Designing a minibinder for a Thiomonas DUF7079 protein

The target is a DUF7079 family protein from an unclassified Thiomonas, and the sequence used here may be just one domain of it.

Target sequence: MRIQDLGNSMTPDDREFIWTQLADFFTTADVAAYADFPRLAEFPLRDLREIFFGEVAIVCGHNLLGTTPSLSEGFDPDWVKREARRVIARRARGVRGRAAYLASRLVYRCLCGGVWREVEAALARLPRRSAP

Its binding site is mostly helical. One part is rich in positive charge, with Arg86, Arg90, Arg93 and Arg96. Another is largely nonpolar and aromatic, with Ile58, Val59, His62, Leu65, Val107, Tyr108 and Leu111.

The binder has 63 residues and three helices, and it starts from this sequence: PPGAREFHAFLQALIVEMARRVLGDPADFAEYQRRVAAKGPHLNLHNMLEILDDVLEEKERRQ

Co-folded model of the target and the binder:
Amino acid sequence: MRIQDLGNSMTPDDREFIWTQLADFFTTADVAAYADFPRLAEFPLRDLREIFFGEVAIVCGHNLLGTTPSLSEGFDPDWVKREARRVIARRARGVRGRAAYLASRLVYRCLCGGVWREVEAALARLPRRSAP
Amino acid sequence: PPGAREFHAFLQALIVEMARRVLGDPADFAEYQRRVAAKGPHLNLHNMLEILDDVLEEKERRQ
């Protein structure tokens, strides 16, 4: 799957999987203990990064930046999927929806880079395949 | 980064003030605030702007 063009191979189920796996990095949950990193690694890092900053950070970034306690068990995955779908739907709706998307995307892109570095580090720990 | 919590809170306050001025009518702003409060711990910059757009749309439909 890593050798396939991601644009041709990513399904709605793949996107929902990515949303829920990446969302918990914004919490105090022990993501390393349960996340399906081998499946995440099937996608090019560039595409994971685009979904992370373009969709997940917008939904979940507040959890690192608000005054409320962080989640220790991760997010409700159904909530994450609903909110990510709302972000996508809203950005397509009109000028005000697109403006809200771009403004919030920019802010969380600037504030959540550390969380992306955690995702990269977790993926880098996977055993590399020895055969090309 | 240093000050990220404070900056995020500042942006939230800025959006609330923008909503007050844009909506104008105290009843519409009160409805905005009620929906914002209902988000609880999951209030974020995107849904604050989404709520403003929704309340604006509803206001426009009444006129």

Its first helix and the loop before its third meet the nonpolar and aromatic region, while the third helix extends toward the arginines. Each mutant is made from the best design so far, the incumbent, and compared with it. All structures and binding effects here are computed estimates that only experiments could confirm.

What happens with Asp53Glu, in the binder's third helix? By the model, the mutant is less likely to bind. Asp53 forms salt bridges with the target's Arg90 and Arg96. Glutamate keeps the first and still lies against Arg96, but no longer pairs with its charge. The extra methylene probably carries the carboxylate past the spot where it can serve both.

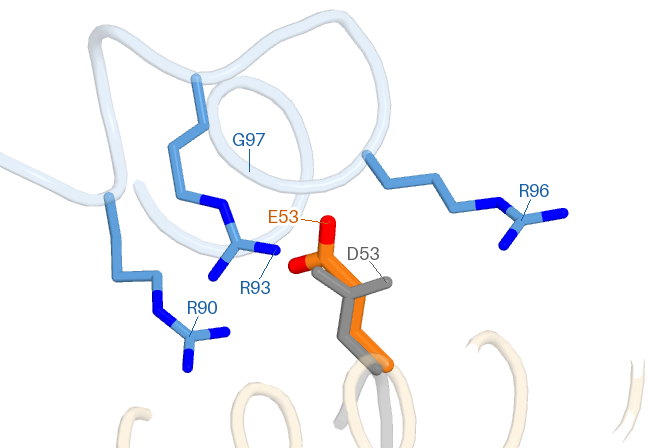
Asp53Glu near the target's Arg90, Arg93 and Arg96, with the old side chain gray, the new one orange and target residues blue. These views use one predicted model apiece and draw its polar contacts as dashes; a bond that most other predictions lack is treated as absent in the text.

And Phe7Ile, in the first helix? This mutant is predicted to be far more likely to bind, and it becomes the incumbent. Phe7 has no steady contact with the target, whereas isoleucine rests against the target's Leu111. The binder's Ala4 now reaches that leucine too, and its Glu50 settles against the target's Arg86. The compact, branched side chain may let the helix seat more closely on this nonpolar surface.

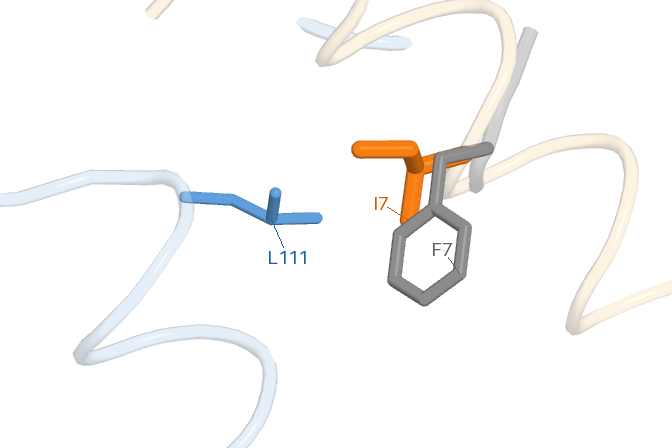
Phe7Ile beside the target's Leu111.

How does Asn44Val fare, in the loop before the third helix? The model makes binding far less likely. Asn44 hydrogen-bonds to the backbone of the target's Val59 and lies against His62. With valine, the binder cannot be placed reliably at all. Valine's side chain cannot hydrogen-bond, so a polar anchor may have been lost.

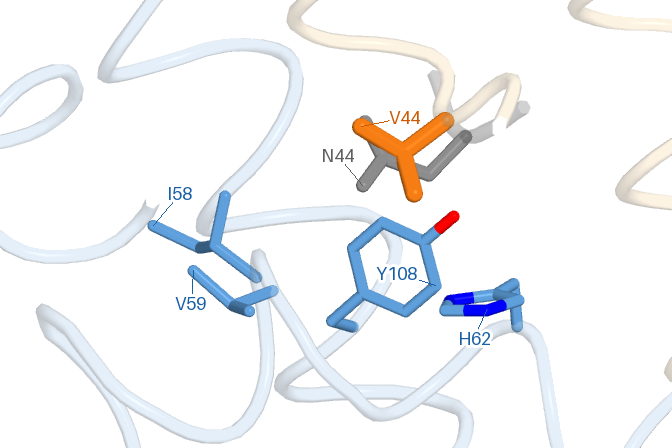
Asn44Val with the target's Ile58, Val59, His62 and Tyr108.

What about Glu57Asn, late in the third helix? The predicted chance of binding falls. Glu57 makes a salt bridge with the target's Arg93, while the shorter, neutral asparagine hydrogen-bonds to Arg96 instead. The binder's Ala4 also loses touch with Leu111. The new hydrogen bond seems a poor trade for the original ion pair.

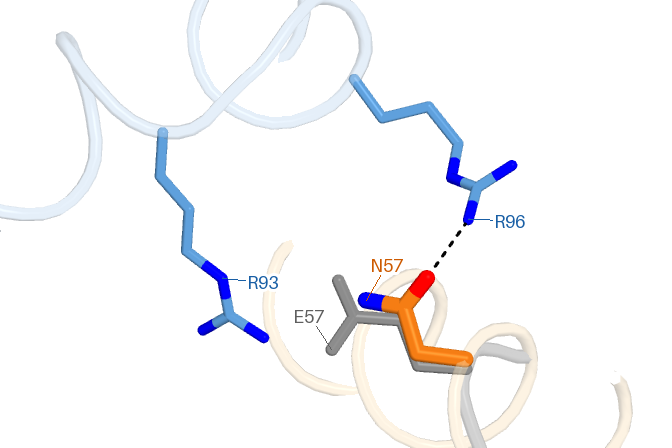
Glu57Asn near the target's Arg93 and Arg96.

Suppose Asp53Arg and Leu56Phe enter the third helix together? Binding becomes much less likely, by the model, and the complex has no dependable arrangement. Asp53 pairs with the target's Arg90 and Arg96, and Leu56 only grazes Arg96. Putting a positive charge among these arginines is a plausible cause, but the bulkier phenylalanine arrives with it, so their effects cannot be separated.

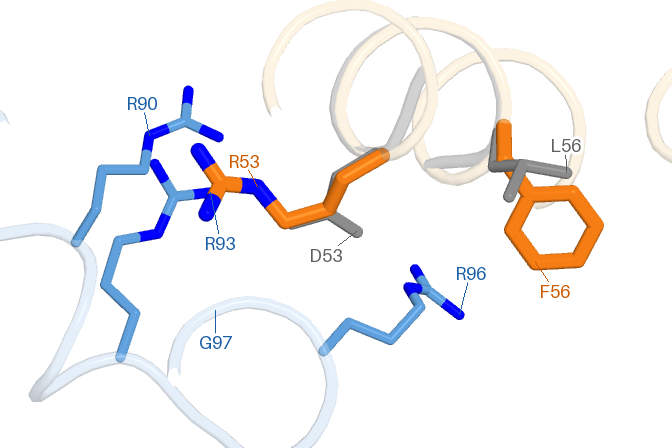
Asp53Arg and Leu56Phe, laid onto the earlier design's pose, near the target's Arg90, Arg93 and Arg96.

What does Asn44Thr do in the loop? It leaves the binder far less likely to bind in the model, again without a trustworthy placement. Threonine can hydrogen-bond, but it is shorter than asparagine and branches close to the main chain. Reaching the backbone of the target's Val59 appears to take a particular geometry as well as polarity.

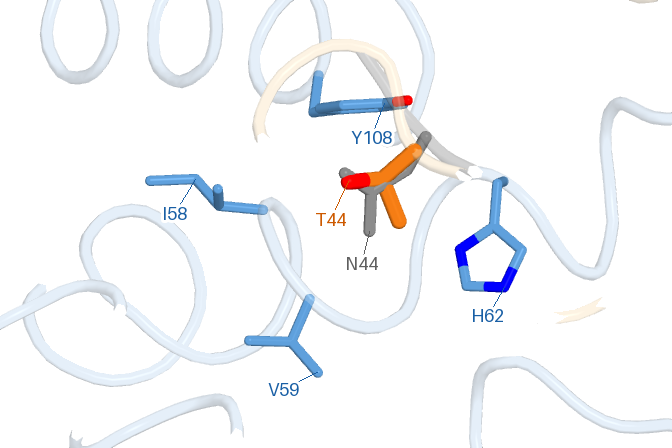
Asn44Thr, laid onto the earlier design's pose, with the target's Ile58, Val59, His62 and Tyr108.

Where does Arg5Leu, in the first helix, take us? The computed likelihood of binding drops sharply. Arg5 lies along the target's Leu65 and hydrogen-bonds to the backbone of Gly66. Leucine keeps only the nonpolar contact, and the binder's Glu50 no longer leans on Arg86. Arginine seems useful for both its hydrocarbon stem and its polar tip.

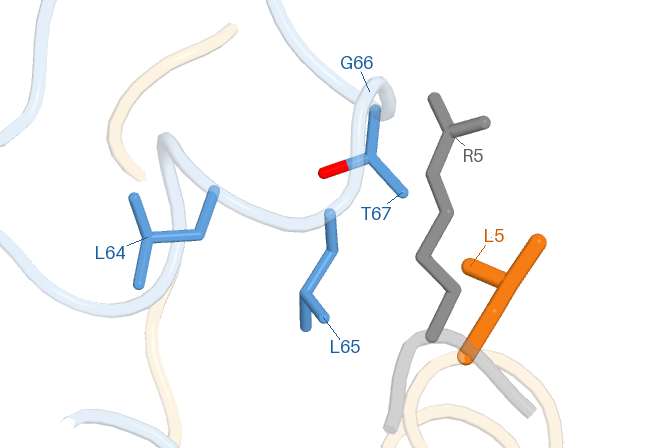
Arg5Leu beside the target's Leu64, Leu65, Gly66 and Thr67.

What follows from Gly3Ser and Pro41His, both in loops? The model finds this mutant more likely to bind, so both substitutions enter the incumbent. Neither residue at position 3 touches the target steadily. Pro41 rests on the target's Thr68, whereas His41 makes a backbone hydrogen bond to His62. Meanwhile the binder's His42 gives up its hydrogen bond to His62 and its contact with Phe75, and Ala4 leaves Leu111. Replacing proline frees a backbone NH and may let the loop adjust, but neither substitution is tested alone, so the credit belongs to the pair.

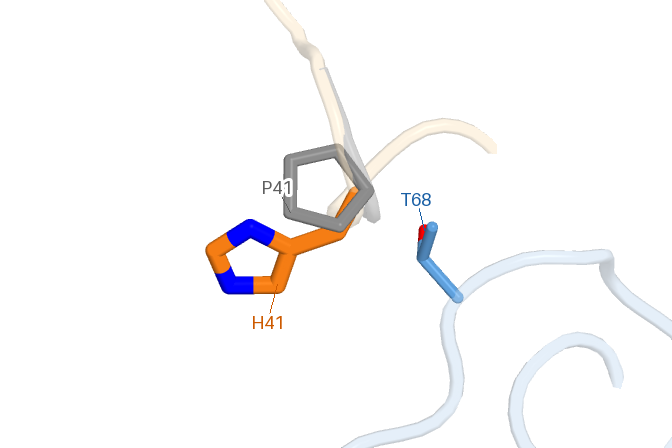
Pro41His near the target's Thr68.

How about Asn44Gly? By the model, this mutant is much less likely to bind. Glycine merely brushes the target's His62 and Tyr108, and the bond to Val59 is gone. The binder's His41 trades its backbone bond to His62 for bonds to Asn63 and Thr68, and His42 bonds to His62 again, but His46 loses Arg90 and Ser104. The new hydrogen bonds apparently cannot stand in for the asparagine's.

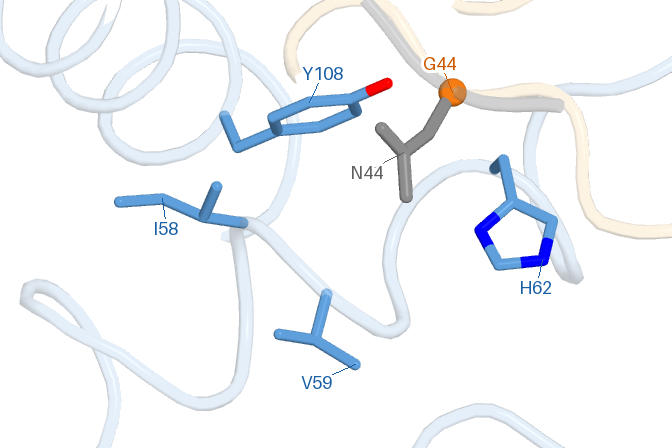
Asn44Gly with the target's Ile58, Val59, His62 and Tyr108.

What is the effect of Asp54Ser, in the third helix? Binding is predicted to be less likely. In the incumbent, Asp54 forms a salt bridge with the target's Arg90, which serine hardly reaches. Although the binder's Glu50 and Asp53 also pair with that arginine, this additional negative charge seems to count.

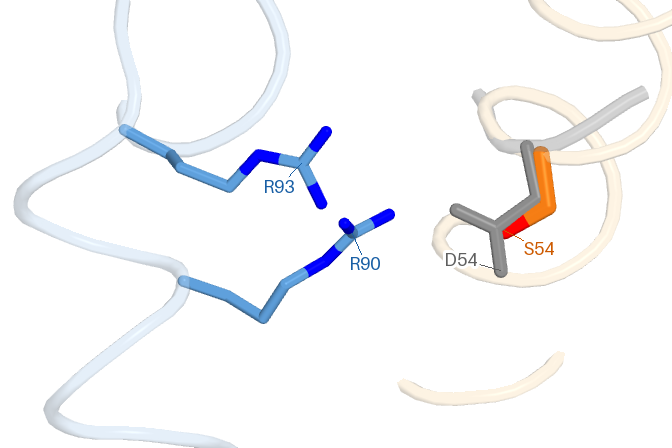
Asp54Ser near the target's Arg90 and Arg93.

What should we expect of Glu57Asp? The model rates the mutant less likely to bind. Aspartate keeps the salt bridge to the target's Arg93 and adds one to Arg96, so the contacts do not explain the result. Aspartate generally suits helices less well than glutamate, which may contribute.

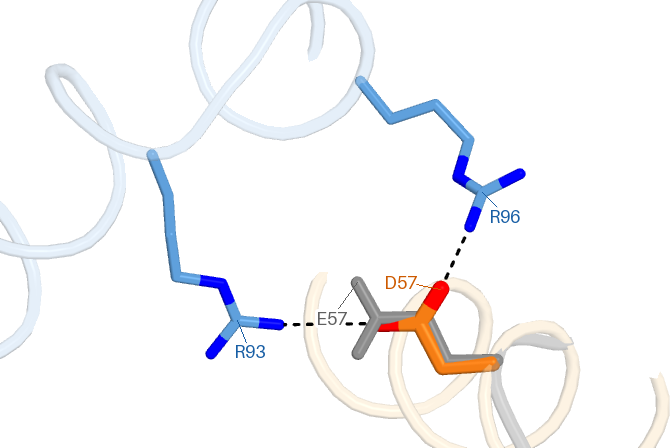
Glu57Asp near the target's Arg93 and Arg96.

And Arg5Ile, back in the first helix? The modelled chance of binding declines, though less steeply than with leucine. Isoleucine likewise keeps the contact with the target's Leu65 and loses the hydrogen bond to Gly66. Both results point to the value of that bond, without showing why their sizes differ.

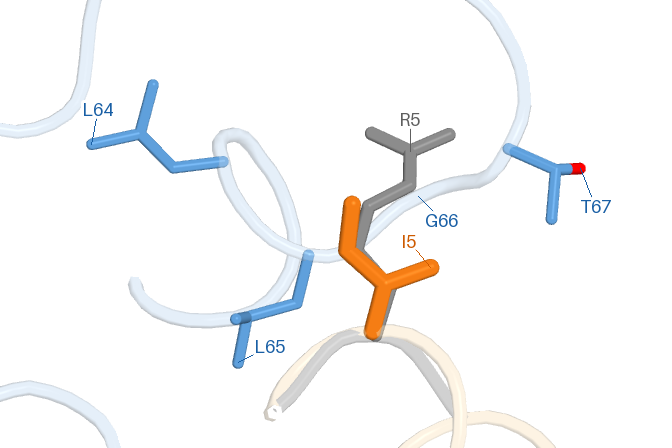
Arg5Ile beside the target's Leu64, Leu65, Gly66 and Thr67.

What if Leu11Ala, in the first helix, accompanies Glu57Asp? Together they make binding far less likely, by the model. Leu11 rests on the target's Val107, while alanine makes no lasting contact. Asp57 again pairs with Arg93 and Arg96. The binder's Arg5 gains a bond to the Leu65 backbone and Asp53 a bridge to Arg93, but His8 slips off His62 and Glu50 off Arg86. Since Glu57Asp alone costs less, losing leucine's nonpolar bulk probably adds to the damage.

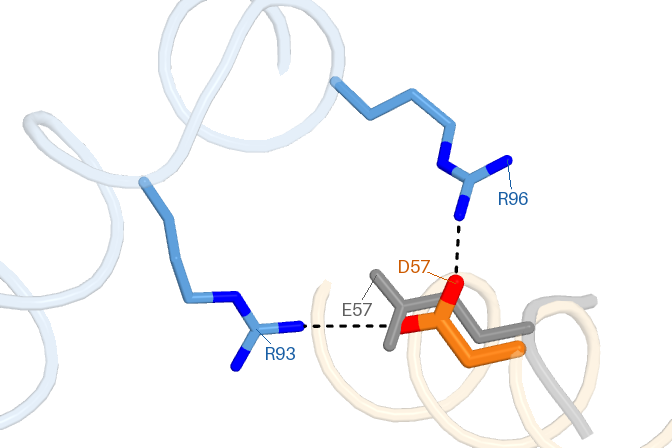
Glu57Asp, from the double mutant, near the target's Arg93 and Arg96.

How do Asn44Ile and Asp54Arg behave together? The prediction is a mutant far less likely to bind, with no reliable position on the target. Isoleucine cannot make asparagine's bond to the target's Val59, and arginine puts a like charge where Asp54 pairs with Arg90. Either could be responsible, as both positions have already proved sensitive.

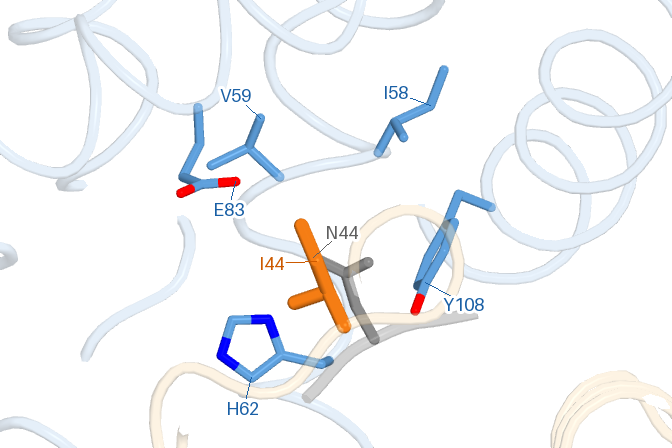
Asn44Ile with the target's Ile58, Val59, His62, Glu83 and Tyr108.

What comes of Asn44Asp? The likelihood of binding falls a long way in the model. Aspartate still lies against the target's His62, but makes no bond to Val59. Among other shifts, the binder's His41 swaps its His62 bond for one to Asn63, His42 bonds to His62, and His46 moves from Arg90 toward Ala100. Aspartate has nearly asparagine's shape but lacks its NH2 group. All the replacements here fit the inference that the target's backbone needs a precisely placed hydrogen-bond donor.

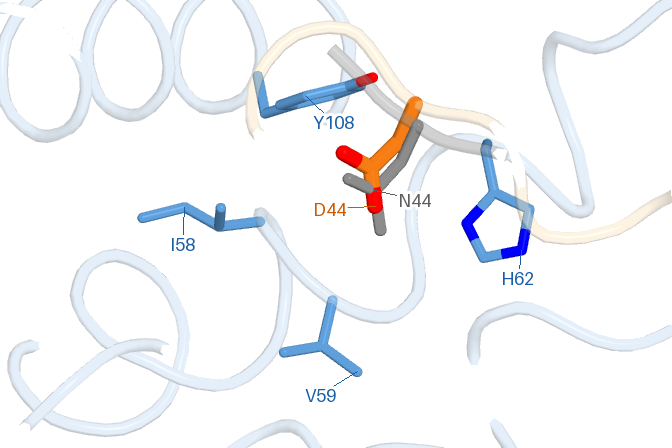
Asn44Asp with the target's Ile58, Val59, His62 and Tyr108.

What about Glu50Gln with Glu57Gln, both in the third helix? This mutant is computed to be much less likely to bind. Gln50 still touches the target's Arg90, but loses the salt bridge and the contact with Arg86. Gln57 holds Arg93 by a hydrogen bond in place of an ion pair. The binder's Asp53 also loses its bridge to Arg90 and His46 its contact there, although Asn44 gains a bond to the Ile58 backbone. Glutamine preserves size, so lost charge is the likely cause, with each position's share unknown.

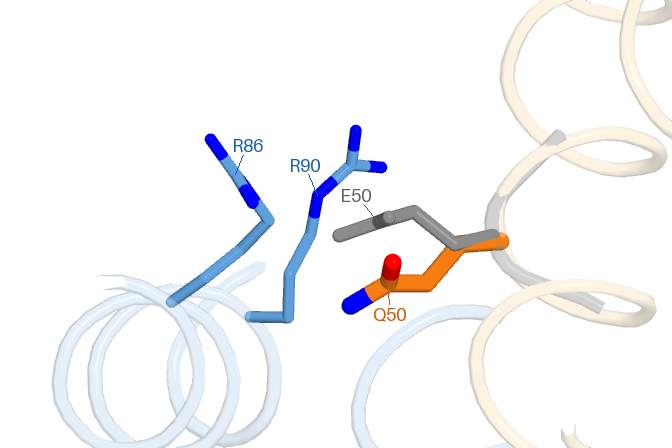
Glu50Gln near the target's Arg86 and Arg90.

And His46Phe, near the start of the third helix? By the model, the mutant is more likely to bind, and it becomes the incumbent. His46 sits among the target's Ile58, Val87, Arg90 and Ser104. Phenylalanine keeps the first three and exchanges Ser104 for Tyr101. The binder's His42 regains His62 and Phe75, and Asn44 adds a bond to the Ile58 backbone, though Glu50 lies less closely against Arg86. A less polar ring probably suits this largely hydrophobic pocket better.

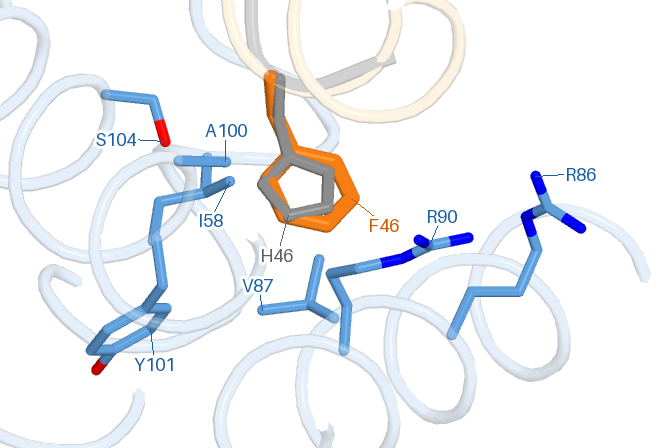
His46Phe among the target's Ile58, Val87, Arg90, Tyr101 and Ser104.

The best design overall carries Gly3Ser, Phe7Ile, Pro41His and His46Phe. It is predicted to be far more likely to bind than the starting design, and its interface is modelled with confidence.

Final sequence: PPSAREIHAFLQALIVEMARRVLGDPADFAEYQRRVAAKGHHLNLFNMLEILDDVLEEKERRQ

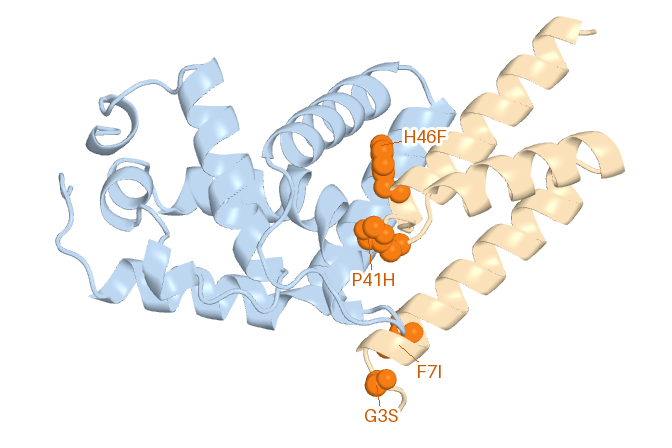
The whole final complex, with the target pale blue, the binder pale orange and side chains that differ from the start as orange spheres.

So what does this target want from a binder? The predictions favor nonpolar side chains that fit: Ile7 against the target's Leu111, Leu11 against Val107, and Phe46 among Ile58, Val87 and Tyr101. They favor Asn44 and Arg5 for hydrogen bonds to the target's backbone, and Ser3 with His41 as a pair. The binder's His8, His42, Leu45 and Leu49 also carry the interface, but are never varied.

Facing the target's arginines, the predictions favor acids, with length mattering too: Glu50, Asp53, Asp54 and Glu57. They argue against neutralizing or reversing these charges, swapping aspartate and glutamate at 53 or 57, shrinking Leu11, or making position 5 purely nonpolar. Most consistently, they argue against replacing Asn44.